The target is the KEOPS complex Pcc1-like subunit from Haloarcula.

Target sequence: MTAPHQTHLTAEYDSAAQARAIERSIRPEIDDIEGDRTTARLGRDGQRVELTVAATDLVALRAGINTWLTLRGVAEDALVGRK

Starting minibinder: SIEYFIELELIFAGMNEADRQRVDATARRALTNPEDTVRVRMISPDILQVVMEAPKDTPAFRTLADEVMDEMERILQ

The predicted pose of the binder on its target:
Amino acid sequence: MTAPHQTHLTAEYDSAAQARAIERSIRPEIDDIEGDRTTARLGRDGQRVELTVAATDLVALRAGINTWLTLRGVAEDALVGRK
Amino acid sequence: SIEYFIELELIFAGMNEADRQRVDATARRALTNPEDTVRVRMISPDILQVVMEAPKDTPAFRTLADEVMDEMERILQ
């Protein structure tokens, strides 16, 4: 699938251990982002977690961005040990 | 707490300089947190890049991203 619109989302953490924990929390949910009009790829390089979303329309692209931000926020809260 | 830095890069095809100016104006208007940054430029004759950076995911950063996406939808509708 060739898509005219792409987004690259990166979060850089203080340690590779934190970044890995965030990646592990998000990875099972990547399938929720992918669809007929959307591809998504999650990766980690040391302290940096990266998501690339390519989509054929802006509604799908926006949904992917918002999903990633939400999932990342939840993972970060869990890592801090929220009660 | 967790300290981090986030970057959101948007790449849009089929754009021109007038579109860049519209998006740039919207982004500058929506940029309210002095710790956030936004850059809007043409990286080729028809490809627009928007890079938004923040030291933290805040409502202000999400609003900036939303306003940019709103403008893109108006241009590309």

Every structure here, like every gain, loss or tie in binding, is a computational estimate rather than a measurement.

## Candidate 1: F5H and E9R

On the binder's first strand, F5 and E9 form backbone hydrogen bonds with target E12 and H8, respectively. The variant is predicted to bind on par with the template, meaning the best design so far. Both pairings survive, though a bond to target T7 goes. Backbone pairing can accommodate many side chains, which may explain the tolerance.

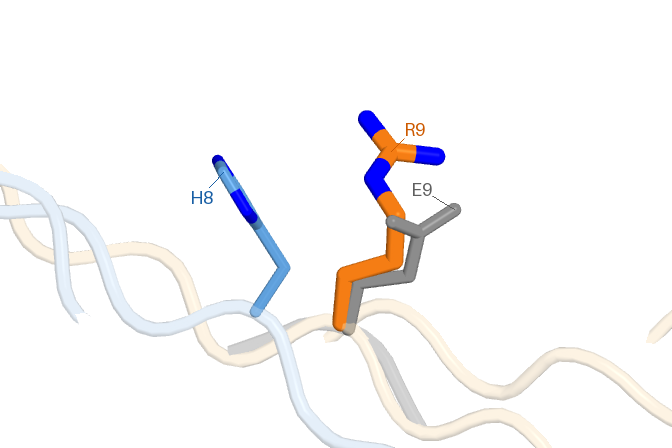
E9R beside target H8, with the old side chain gray, the new one orange and target residues blue. Here and below, any dashes link polar atoms that lie close in one sampled model; the text goes by what most predictions agree on, which may be fewer bonds.

## Candidate 2: F5N and M69V

Binder F5 pairs with target E12, while M69, on the binder's second helix, rests against target L58 and R62. Together, these changes are predicted to disfavor binding. N5 keeps its pairing, but V69 loses L58. Valine's shorter reach may be responsible, though neither change is tested alone.

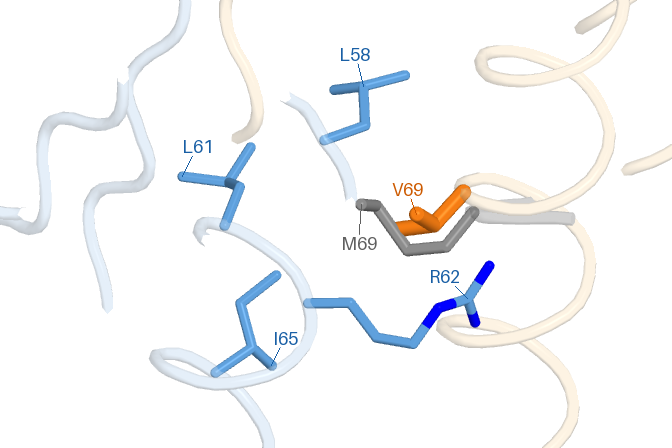
M69V among target L58, L61, R62 and I65.

## Candidate 3: L8F

The binder's strand residue L8 nestles against target L9 and I65. With L8F, computed affinity holds steady. The ring keeps L9 and trades I65 for target L69, plausibly an even exchange of hydrophobic contacts.

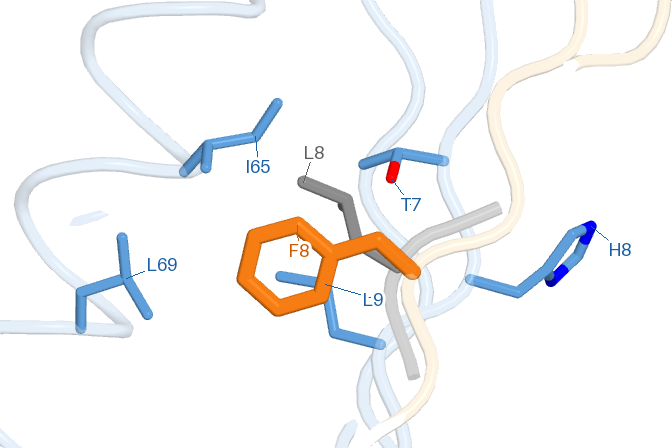
L8F with target T7, H8, L9, I65 and L69.

## Candidate 4: D70L

D70, on the binder's second helix, forms a salt bridge with target R62. The D70L variant is expected to bind worse. Leucine touches the arginine but cannot pair with its charge, and binder D66 loses a hydrogen bond to it. Nearby packing also rearranges, so the cost may extend beyond the missing bridge.

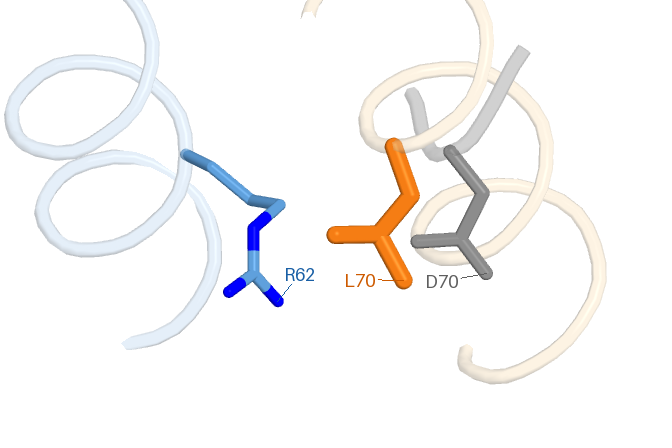
D70L beside target R62.

## Candidate 5: R62F

The binder's own R62 lies against target L69 and hydrogen-bonds to its backbone, near the similarly charged target R72. Modelled binding stays level with the template. Phenylalanine retains the L69 contact, and relief from charge repulsion perhaps offsets the lost hydrogen bond.

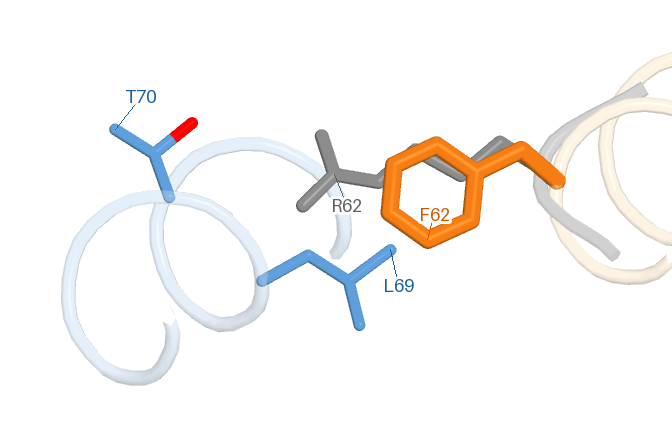
Binder R62F beside target L69 and T70.

## Candidate 6: L76R

Near the end of the binder's second helix, L76 leans on target L58. The L76R variant is predicted to show weaker binding than the template. Arginine still reaches L58, but binder M69 no longer does. A charged side chain is probably a poor partner for this hydrophobic spot.

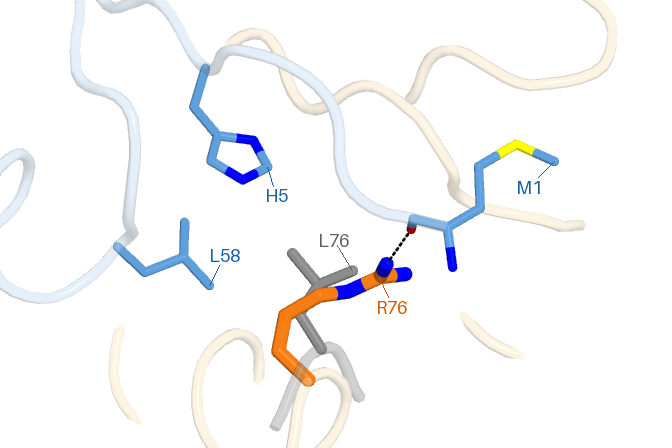
L76R with target M1, H5 and L58.

## Candidate 7: F5L and E9N

Binder F5 and E9 pair with the target strand at E12 and H8. Replacing both has a neutral influence on predicted binding. L5 and N9 preserve those backbone bonds, again suggesting that side-chain identity matters little here.

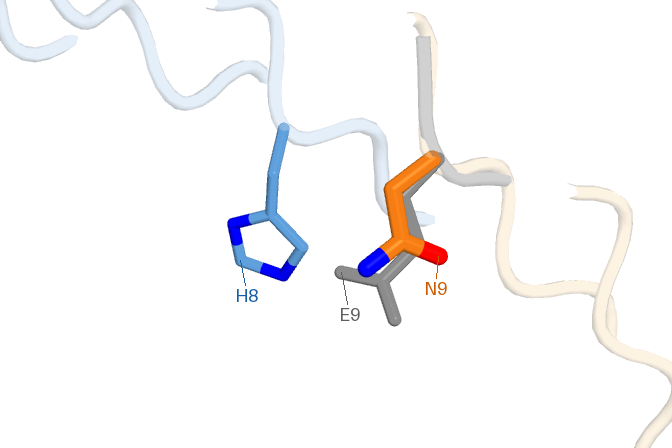
E9N beside target H8.

## Candidate 8: Y4R

At the start of the binder's strand, Y4 contacts target Y13 and E76. With Y4R, computed affinity rises, and this candidate becomes the template. R4 keeps only Y13, while binder F5 now presses against target E12. A positive charge may suit the acidic surroundings, although no salt bridge forms in this model.

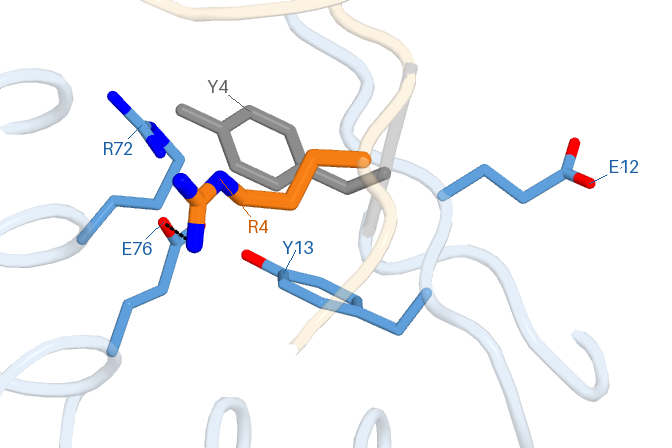
Y4R among target E12, Y13, R72 and E76.

## Candidate 9: D70Y

Binder D70 still pairs its charge with target R62. The D70Y variant is expected to bind about equally well. Tyrosine makes no lasting target contact, so this salt bridge appears dispensable. New contacts from binder F12 to target L61 and binder A13 to target H5 may compensate, but why tyrosine fares better than leucine is unclear.

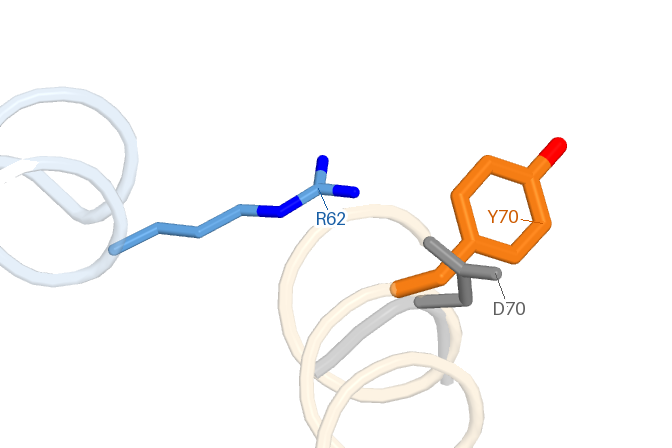
D70Y with target R62.

## Candidate 10: I2R

In the binder's opening loop, I2 sits against target Y13, L79 and V80. Predicted binding deteriorates relative to the template. R2 leaves that hydrophobic patch and only grazes target E12 and D14, so lost packing is the likely cost.

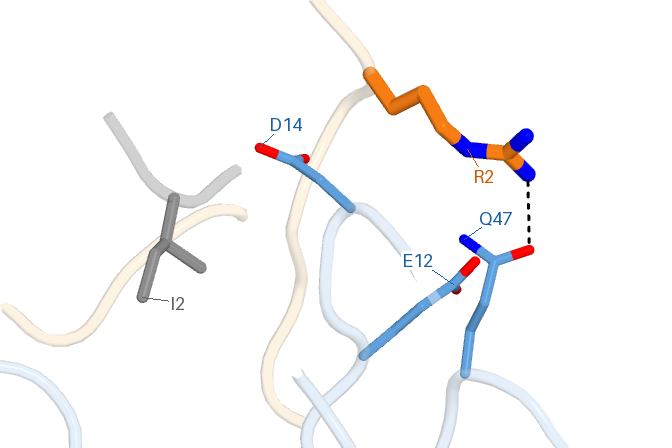
I2R near target E12, D14 and Q47, with the old binder overlaid on the new pose.

## Candidate 11: E7D and D57H

Binder E7 pairs with the backbone of target T10, and the binder's loop residue D57 forms a salt bridge with target R72. This variant is expected to show weaker binding than the template. D7 keeps its pairing, while H57 exchanges the bridge for a hydrogen bond. Either the lost charge or aspartate's poor fit in strands could be responsible.

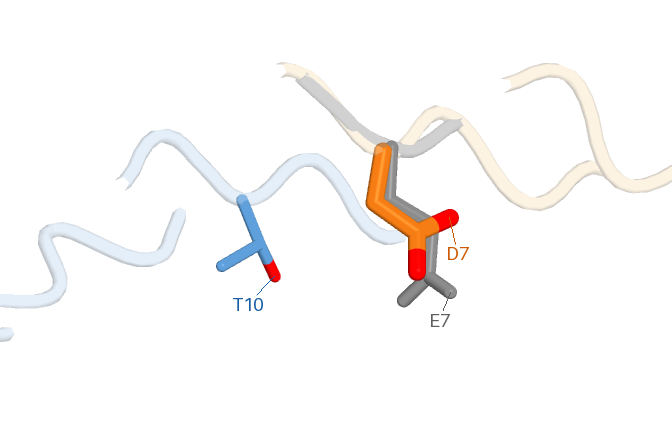
E7D beside target T10.

## Candidate 12: F12V

Toward the far end of the binder's strand, F12 touches target H5 and L58. F12V strongly favors binding in the prediction and joins the template. Valine keeps L58, binder A13 gains a backbone hydrogen bond to H5, and binder R4 forms a salt bridge with target E12. A smaller, strand-friendly side chain may let the chains settle together more snugly.

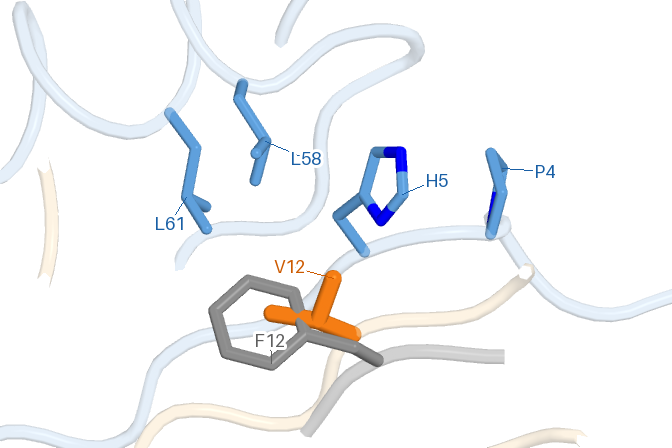
F12V among target P4, H5, L58 and L61.

## Candidate 13: I2R

In the template carrying V12, binder I2 contacts target Y13, E76 and L79. With I2R, computed affinity holds steady. This time arginine stays on the patch, touching target Y13 and V80, which probably explains why it escapes the earlier penalty. The template keeps isoleucine.

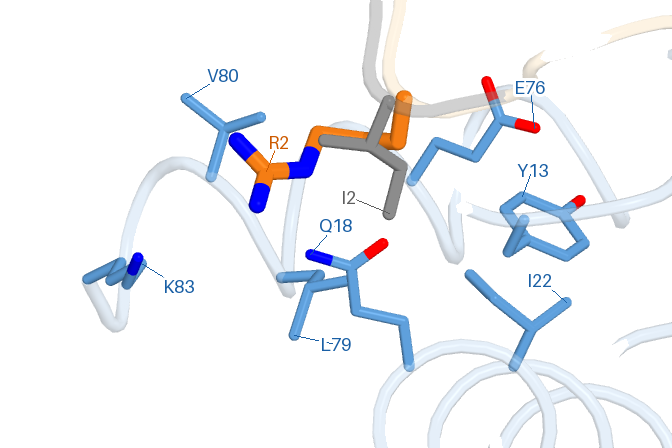
I2R with target residues including Y13, E76, L79 and V80.

## Candidate 14: I11N and M69D

Binder I11 pairs with and rests against target Q6, while binder M69 contacts target R62 and I65. The variant is expected to bind far worse. The binder shifts: N11 pairs with target P4 instead, and D69 forms a salt bridge with target R62 but loses I65. Replacing two hydrophobic residues with polar ones seems to push the strand out of register, though their effects cannot be separated.

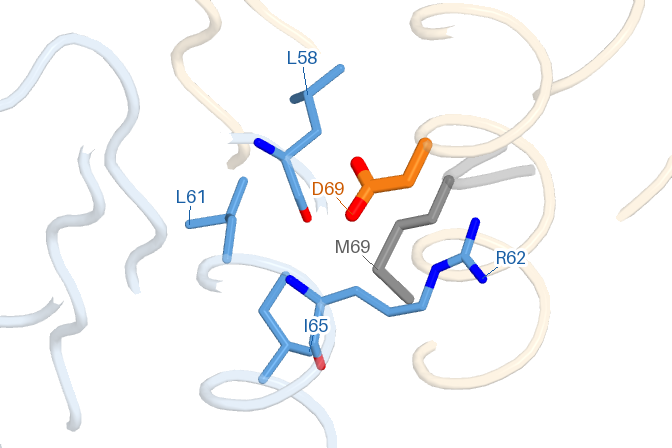
M69D among target L58, L61, R62 and I65.

## Candidate 15: E7S and L8I

Binder E7 pairs with target T10, and its neighbor L8 touches target L9 and I65. Predicted binding improves over the template, and both changes carry forward. S7 keeps the pairing, I8 retains only L9, and binder R4 regains contact with target Y13. Isoleucine's preference for strands may help, but the credit belongs to the pair.

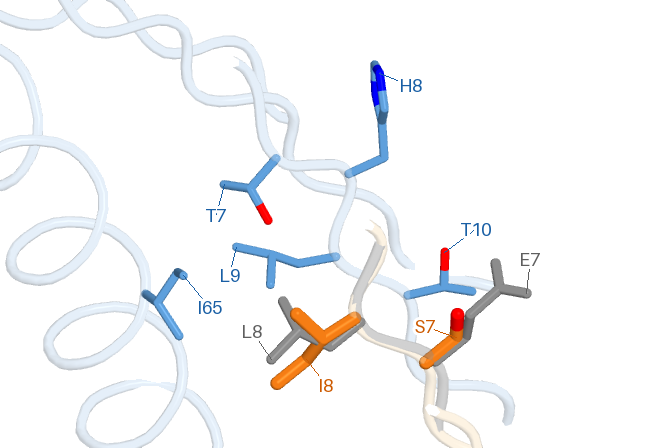
L8I and E7S with target T7, H8, L9, T10 and I65.

## Candidate 16: L10R

The binder's strand residue L10 only brushes target Q6, T7, L61 and I65. The L10R variant is predicted to show far weaker binding than the template. Arginine hydrogen-bonds to T7, but binder E9 loses its bond there, and binder I6 loses contact with target A11. A bulky charge beside the target's hydrophobic helix face probably disturbs the fit.

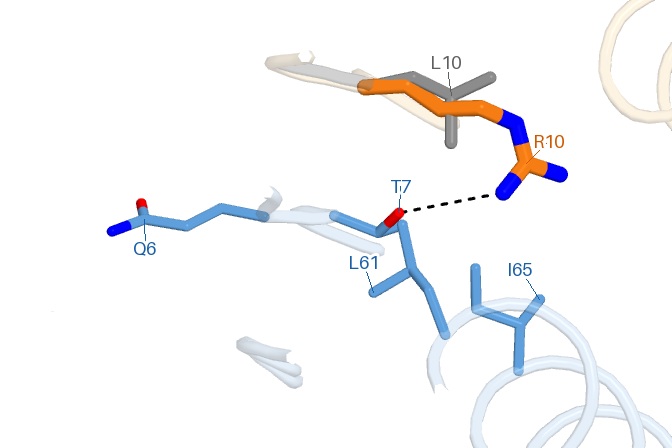
L10R among target Q6, T7, L61 and I65.

## Candidate 17: F5G

Binder F5 both pairs with and lies against target E12. F5G has a neutral influence on predicted binding, so the template stays. Glycine loses the packing but keeps the backbone bond, apparently what matters here, and binder S7 adds a hydrogen bond to target T10.

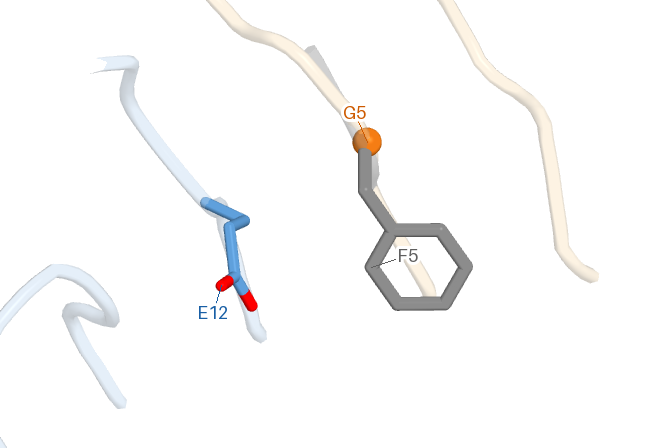
F5G beside target E12.

## What this target wants

The best design carries Y4R, E7S, L8I and F12V, and is predicted to bind far better than the start, with a confidently modelled interface.

Final sequence: SIERFISIELIVAGMNEADRQRVDATARRALTNPEDTVRVRMISPDILQVVMEAPKDTPAFRTLADEVMDEMERILQ

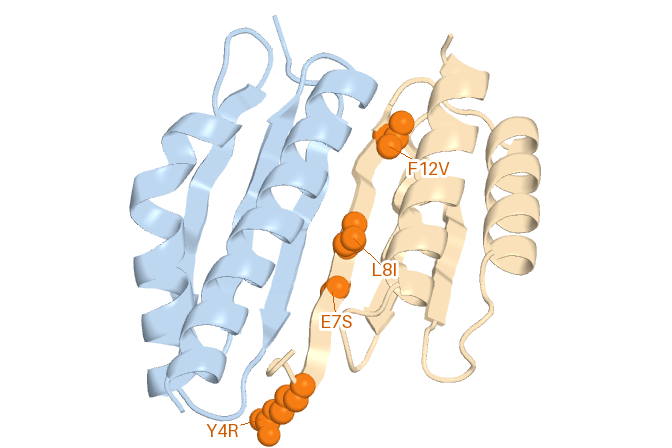
The final complex, with the target pale blue, the binder pale orange and side chains that differ from the start as orange spheres.

The predictions favor a binder strand that pairs, in register, along target Q6 to E12. On that strand they prefer arginine at position 4, near target E12, compact valine at 12, against target L58, and serine at 7 combined with isoleucine at 8. Binder positions 5 and 9 tolerate varied side chains, while isoleucine is the safer choice at 2.

On the binder's second helix, the predictions favor keeping hydrophobic M69 and L76 near target R62 and L58. Binder D66, D70 and E73 surround target R62 with negative charge, although tyrosine can stand in at 70, and binder D57 pairs with target R72.

The changes to avoid are arginine at binder position 10, however light the leucine's contacts look, arginine at 76 and leucine at 70. The pairs F5N with M69V, E7D with D57H, and especially I11N with M69D are also predicted to weaken binding.